A tryptophan at the end of a strand, beside a short glycine-containing loop, marks the site addressed here on a VRR-NUC domain-containing protein from Acetobacteraceae.

Target sequence: MNRTEDRLHASVWRFLNYSLPTDALAMSIENRNNGRQEGARRKARGCLAGTPDMMVLWNGRMHFIELKTSDGKIHSSQRILFPILERTGHPVAICRSVEDVHNHLKSCGVPLRAEVMA

Starting 72-residue minibinder: EEISDEELLRSFNSPDFAEKMVKQLAKKYPRQIREGNKDEFIERVSRFLDRFPIFSPEFKEEVLEKLRERLA

Backbone model:
């Protein structure tokens, strides 16, 4: 389960870095690339409970991406936070694949340079 | 129990978030671009941050200062 999510995260990360326009910035909120190095005291600062896994900053909005690999149950903190992000102008989507991420960003108007690739 | 909009804004204006953003900006822009014209790079980031109402002037300045430190 965690390994499957790590693979999805890596795939999404590669897609974002390849496909985003130069005036966009992708960020990983959970530090999936170095989660163990982050086991120190800093991880808890700056993160609200329920904060999505990743974000794309573009044209004045944060575009949030929550990655899930199975039935995608939403934690109580996510049920509280996600509506606030949406009503403040920061779209959120639950994504189970790179294609879901592509479709989310495209539906938000984020220009993408590349199609979903294998 | 609900997170107020004010608490949301503080989460994305924290020093820890500024550091995360600086790290990603450094990865996004190759060293040749960042160091070729430091003032132009800093101005590009400044204009990028100005587009986001969620970021306070204090947050913006912290990001720019951390970038300047990396380029020094």
């Amino acid at each position: 389960m965690n390994r499957t999510e790590d693979r999805l995260h890596a795939s999404v990360w590669r897609f974002l870095n390849y496909s985003l326009p130069t005036d966009a910035l992708a960020m990983s909120i959970e530090n999936r690339n170095n989660g163990r190095q982050e086991g120190a005291r800093r991880k808890a600062r700056g993160c609200l409970a329920g904060t999505p896994d990743m974000m794309v900053l573009w044209n004045g909005r944060m575009h949030f991406i929550e990655l899930k690999t199975s039935d995608g149950k939403i934690h109580s903190s996510q049920r509280i936070l996600f509506p606030i992000l949406e009503r403040t102008g920061h779209p959120v989507a639950i994504c189970r694949s790179v294609e879901d991420v592509h479709n989310h960003l495209k539906s938000c108007g984020v220009p993408l340079r590349a199609e979903v690739m294998a | 129990e609900e997170i107020s909009d004010e608490e949301l804004l503080r989460s994305f204006n924290s020093p820890d978030f500024a550091e995360k953003m600086v790290k990603q900006l450094a990865k996004k822009y190759p060293r040749q671009i960042r160091e070729g014209n430091k003032d132009e790079f800093i101005e590009r980031v400044s204009r990028f941050l100005d587009r986001f109402p969620i970021f306070s002037p204090e947050f913006k300045e912290e990001v720019l200062e951390k970038l300047r430190e990396r380029l020094a």

All structures and binding outcomes came from computational prediction, and none was tested experimentally. Each mutant was made from, and compared with, the current lead, initially the starting design. Substitutions always refer to the binder.

As a result of Phe12→Ile, Tyr29→Trp, Phe52→Tyr and Pro53→Lys, predicted affinity fell sharply. In the first helix, Ile12 kept target Met62 but lost Met55 and Phe64. Loop residue Tyr52 retained its packing and added hydrogen bonds to the backbone of target Trp58, Asn59 and Gly60, while Trp29 and Lys53 contributed little. The smaller residue at position 12 may have left a hydrophobic patch underfilled.

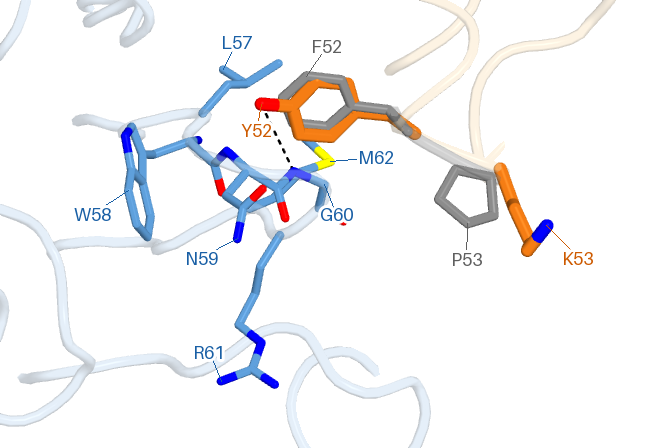
Phe52→Tyr and Pro53→Lys beside target Leu57 through Met62, with old side chains gray, new ones orange and target residues blue. Only one of the repeated predictions is pictured each time, with dashes for its possible hydrogen bonds; a bond that most other predictions lack is treated as absent in the text.

Per the model, Asp5→Glu, Phe48→Ile, Phe52→Trp and Ile54→Ala probably impaired recognition severely. The pose shifted, and Trp52 exchanged target Trp58 and Arg61 for Met62 and His90. Ile48, in the third helix, lost target Leu25 and Leu57, Ala54 made no steady contact, and Glu5 lacked the salt bridge to target Arg87.

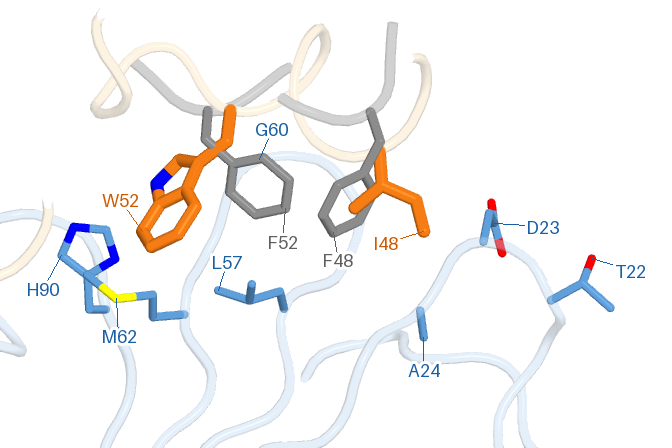
Phe52→Trp and Phe48→Ile with target Asp23, Leu57, Gly60, Met62 and His90.

Predicted binding strength for the mutant with Glu1→Leu, Glu7→Asp, Phe17→Met and Phe55→Arg seemed lower than for the current lead. Met17, in the second helix, preserved packing on target Met27 and Met55, and Leu1 and Asp7 were peripheral. Arg55 lost target Leu57, a poor partner for a charged group, and the binder's Asp5 lost its salt bridge.

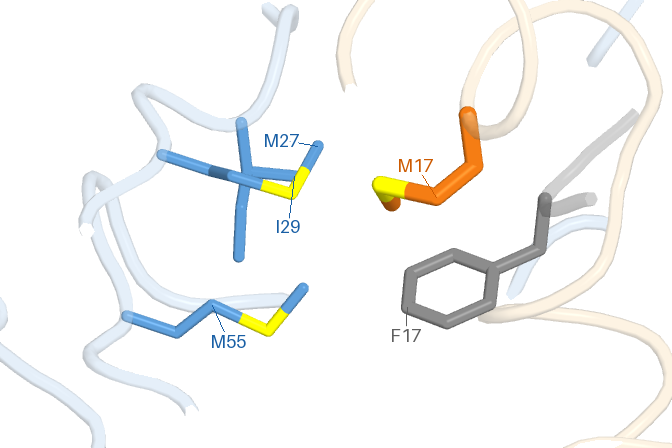
Phe17→Met with target Met27, Ile29 and Met55.

The modelled affinity conferred by Phe12→Tyr, Phe17→Tyr, Lys28→Met and Phe55→Leu trailed far behind that of the current lead. Tyr12 traded target Met55 for Leu85, and Tyr17 traded target Met27 for Ile29, perhaps because hydroxyl groups fitted this nonpolar surface poorly. Met28 could not reproduce the lysine's hydrogen bonds to the backbone of target Thr22 and Ala24, and Leu55 lost target Leu57.

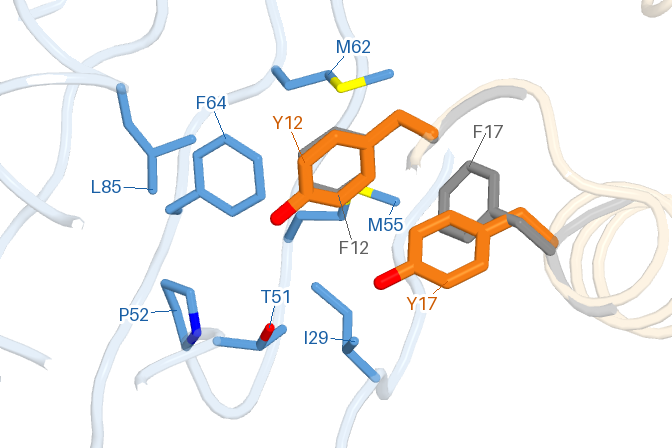
Phe12→Tyr and Phe17→Tyr with target Ile29, Met55, Met62, Phe64 and Leu85.

With Ile3→Pro, Ser11→Tyr, Phe17→Glu and Gln24→Glu, computed affinity dropped steeply. The binder could not be placed reliably, so its new contacts were unknown. Phe17 and Gln24 had together covered target Trp13, Leu25, Met27 and Met55, where burying carboxylates would plausibly be costly.

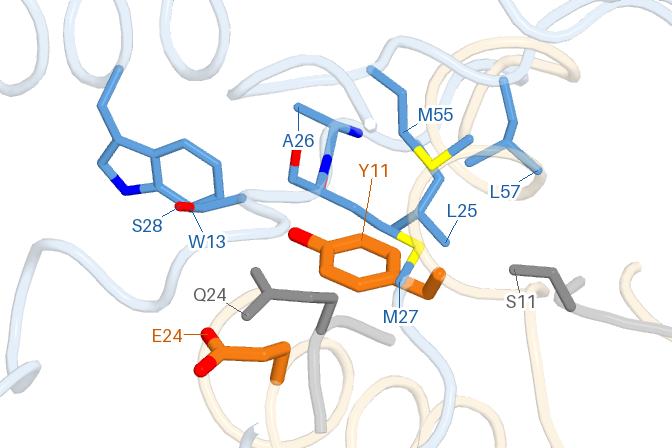
Gln24→Glu and Ser11→Tyr, laid onto the earlier design's pose, with target Trp13, Leu25 and Met27.

Met21→Arg and Phe48→Ile were predicted to impair recognition greatly. Arg21 kept target Met27, reached Ile29 and Met55, and hydrogen-bonded to the Ser28 backbone, but the binder's Phe17 lost Met27. Ile48 again missed target Leu57. Either the charge among methionines or the missing ring could have been responsible.

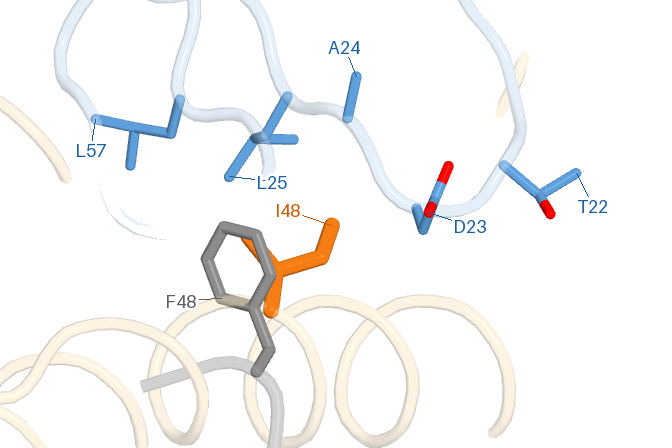
Phe48→Ile with target Asp23, Ala24, Leu25 and Leu57.

Binding for the Asp5→Glu and Phe55→His mutant seemed weaker than for the current lead in the model. Glu5 still packed on target Thr88 but again formed no salt bridge with Arg87, suggesting that length mattered as well as charge. The more polar His55 only grazed target Leu57.

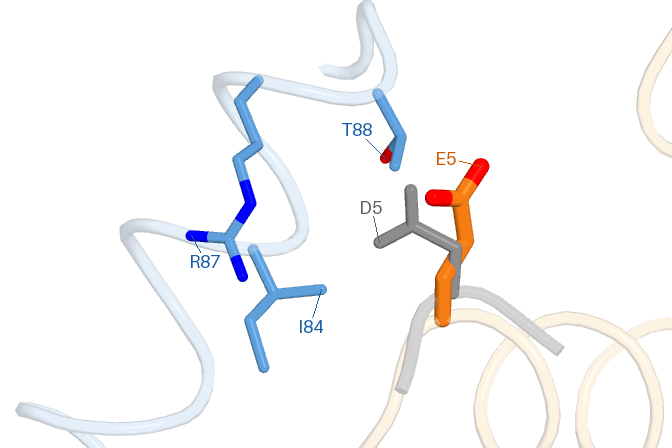
Asp5→Glu with target Ile84, Arg87 and Thr88.

The predicted affinity conferred by Ser11→Tyr and Phe52→Ile fell well short of the current lead's. Tyr11 kept target Leu48 and extended to Gly46 and Cys47. Ile52 kept target Leu57 and Gly60 but lost Trp58 and Arg61, suggesting that a branched chain covered this turn less well than a flat ring.

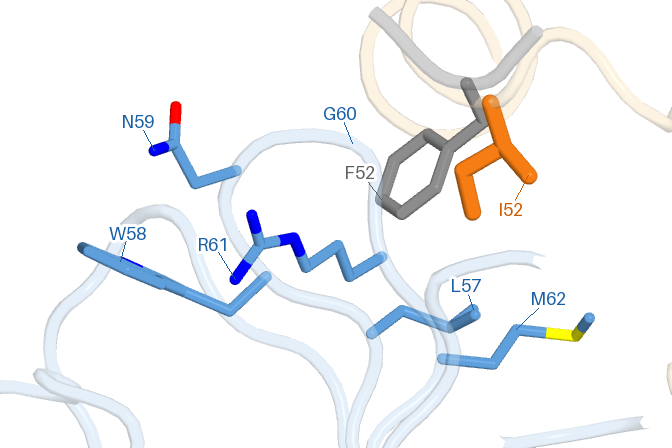
Phe52→Ile with target Leu57 through Met62.

After Phe12→Trp and Lys20→Glu, predicted affinity held about level. Trp12 preserved packing on target Met55, Met62 and Phe64 and added Thr51, while Glu20 settled against target Met27. The patch apparently accommodated a larger aromatic residue, but neither substitution was carried forward.

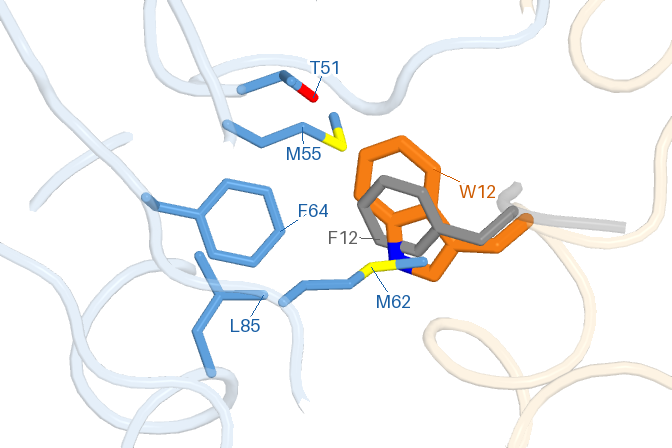
Phe12→Trp with target Thr51, Met55, Met62 and Phe64.

Per the model, Lys28→His and Phe52→Thr probably weakened recognition substantially. His28 packed on target Trp13 instead of hydrogen-bonding to the Thr22 and Ala24 backbone. The small, polar Thr52 retained only target Gly60, uncovering much of the surface the ring had occupied.

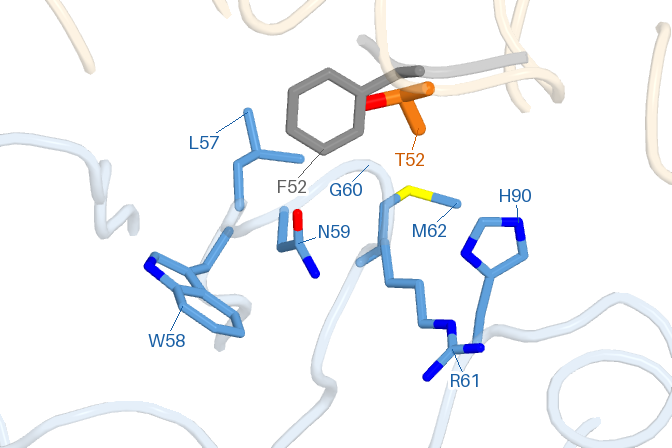
Phe52→Thr with target Leu57, Trp58, Gly60 and Arg61.

Predicted binding strength for the Leu8→Val and Asn13→Thr mutant seemed higher than for the current lead. Val8 kept target Leu48 and Ile84 and exchanged Leu85 for Leu81, whereas position 13 had no steady contact before or after. The binder's Phe12 gained target Thr51, and its Arg51 hydrogen-bonded to target Asn59. The shorter side chain may have reseated the first helix, although the contacts did not clearly explain the gain. This mutant became the current lead.

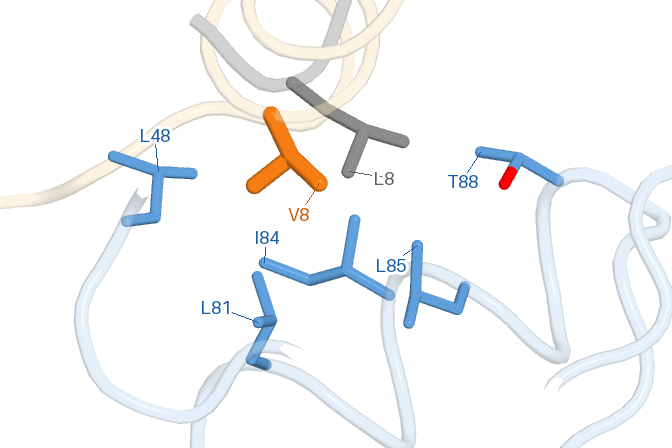
Leu8→Val with target Leu48, Leu81, Ile84 and Leu85.

The computed affinity conferred by Leu25→Gln, Phe48→Lys, Arg51→Glu and Phe55→Tyr lay far below that of the current lead. Gln25 and Tyr55 kept their partners, but Lys48 exchanged target Leu57 for Leu25. Glu51 lost the hydrogen bond to target Asn59 and may have been repelled by nearby target Asp23.

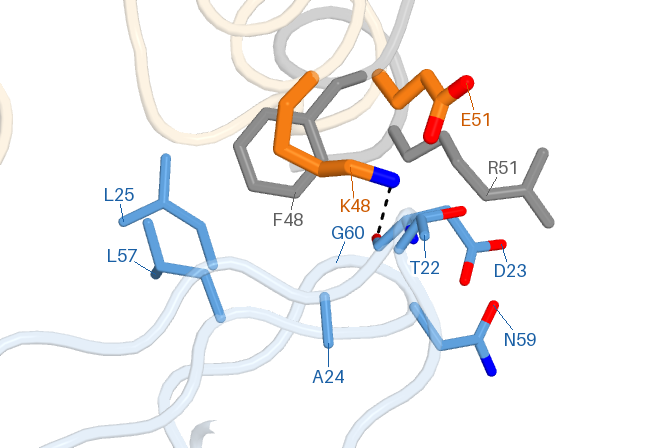
Phe48→Lys and Arg51→Glu with target Asp23, Leu25, Leu57 and Asn59.

As a result of Gln24→Ala, Leu25→Pro, Lys28→Glu and Arg51→Glu, modelled affinity decreased markedly. Ala24 and Pro25 lost the packing on target Trp13, Leu25 and Met27, and proline may also have distorted the second helix. Neither glutamate retained its predecessor's hydrogen bond, to the target's Ala24 backbone or Asn59.

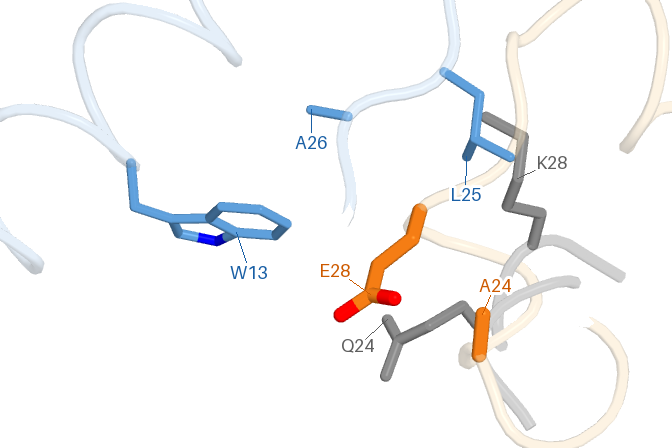
Lys28→Glu and Gln24→Ala with target Trp13, Leu25 and Ala26, the old binder laid onto the new pose.

Phe17→Lys and Phe52→Leu probably impaired recognition heavily, according to the model. Lys17 left target Met27 and Met55 for Ile29, consistent with charge being unsuited to that patch. Leu52, although hydrophobic, held only target Leu57 and lost the rest of the turn.

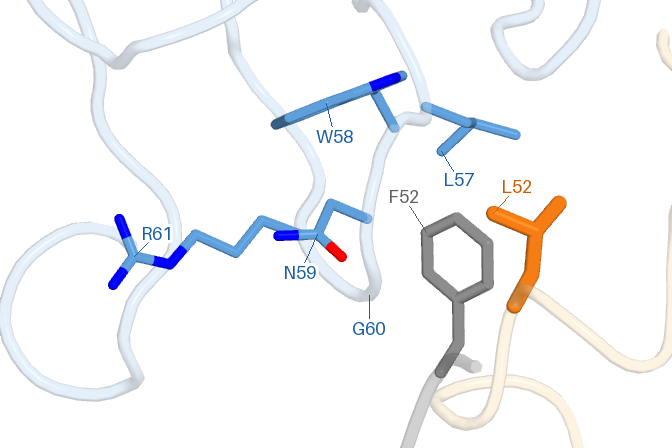
Phe52→Leu with target Leu57 through Arg61.

Binding for the mutant with Ile3→Pro, Ser11→Tyr, Phe48→Trp and Lys66→Arg was predicted to be stronger than for the current lead. Trp48 kept target Asp23 and Leu57, added Leu25 and hydrogen-bonded to the Asp23 backbone, as an indole can and a phenyl ring cannot. Pro3 moved from target Leu48 to Ile80, Tyr11 covered target Gly46 and Cys47, and Arg66 stayed off the interface. The binder's Arg51 switched from target Asn59 to a salt bridge with Asp23. No substitution was isolated, and all four entered the current lead, so Pro3 and Tyr11 were unlikely to explain the earlier losses by themselves.

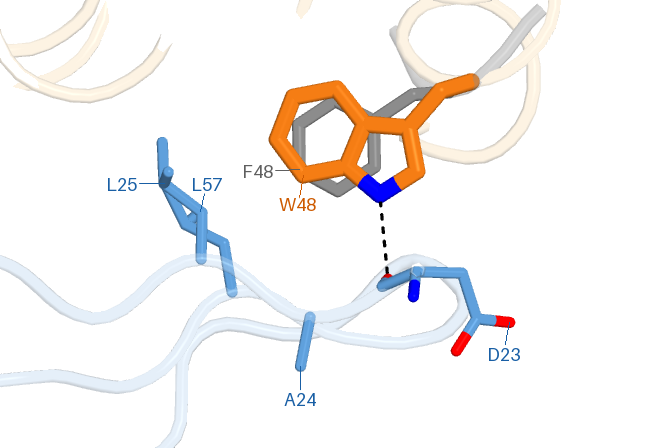
Phe48→Trp with target Asp23, Ala24, Leu25 and Leu57.

The predicted affinity conferred by Leu9→Pro and Phe55→Leu trailed the current lead's by a wide margin. Pro9 lost target Thr88 and may have disrupted the first helix, whose Phe12 lost target Met55. Position 55 was marginal both before and after, making proline the likelier cause.

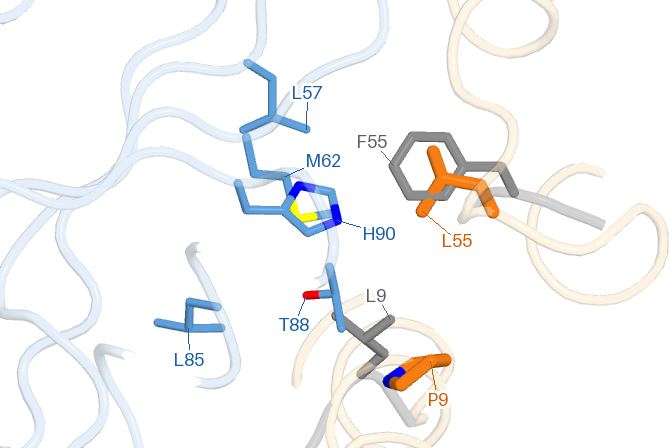
Leu9→Pro and Phe55→Leu with target Leu57, Met62 and Thr88.

The best design overall carried Ile3→Pro, Leu8→Val, Ser11→Tyr, Asn13→Thr, Phe48→Trp and Lys66→Arg. It was predicted to bind better than the starting design, with a confidently modelled interface.

Final sequence: EEPSDEEVLRYFTSPDFAEKMVKQLAKKYPRQIREGNKDEFIERVSRWLDRFPIFSPEFKEEVLERLRERLA

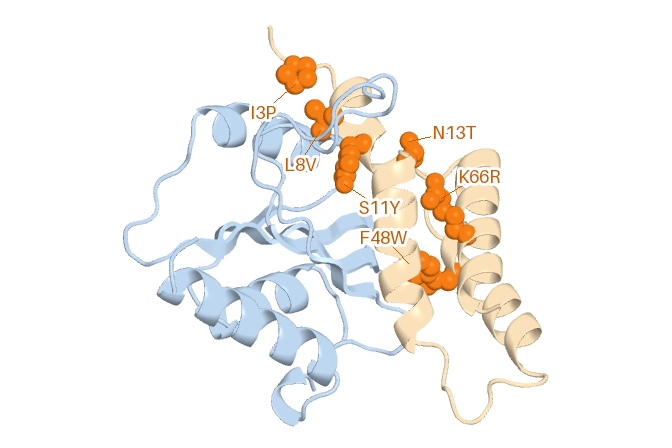
The final complex, with the target pale blue, the binder pale orange and side chains that differ from the start as orange spheres.

The predictions favored a hydrophobic, largely aromatic binding face, although every mutant combined substitutions and individual preferences remained inferences. Binder position 12 suited Phe or Trp against target Met55, Met62 and Phe64, and position 17 suited Phe against target Met27 and Met55. Position 48 suited Trp, which combined packing with a hydrogen bond to the target Asp23 backbone. Position 52 suited Phe across target Leu57, Trp58, Gly60 and Arg61, and every mutant replacing it fared much worse. Val8 and Leu9 supplied aliphatic packing on the target helix spanning Leu81 to Thr88, and Gln24 lay against target Trp13 and Leu25.

Around this core, the predictions favored Asp5 paired with target Arg87, Lys28 with the target's Thr22 and Ala24 backbone, and Arg51 with target Asp23. They disfavored mutants with charge at positions 17, 21 or 48, aliphatic replacements for the rings at 12, 48 or 52, glutamate at 5, 28 or 51, or proline within the contacting helices.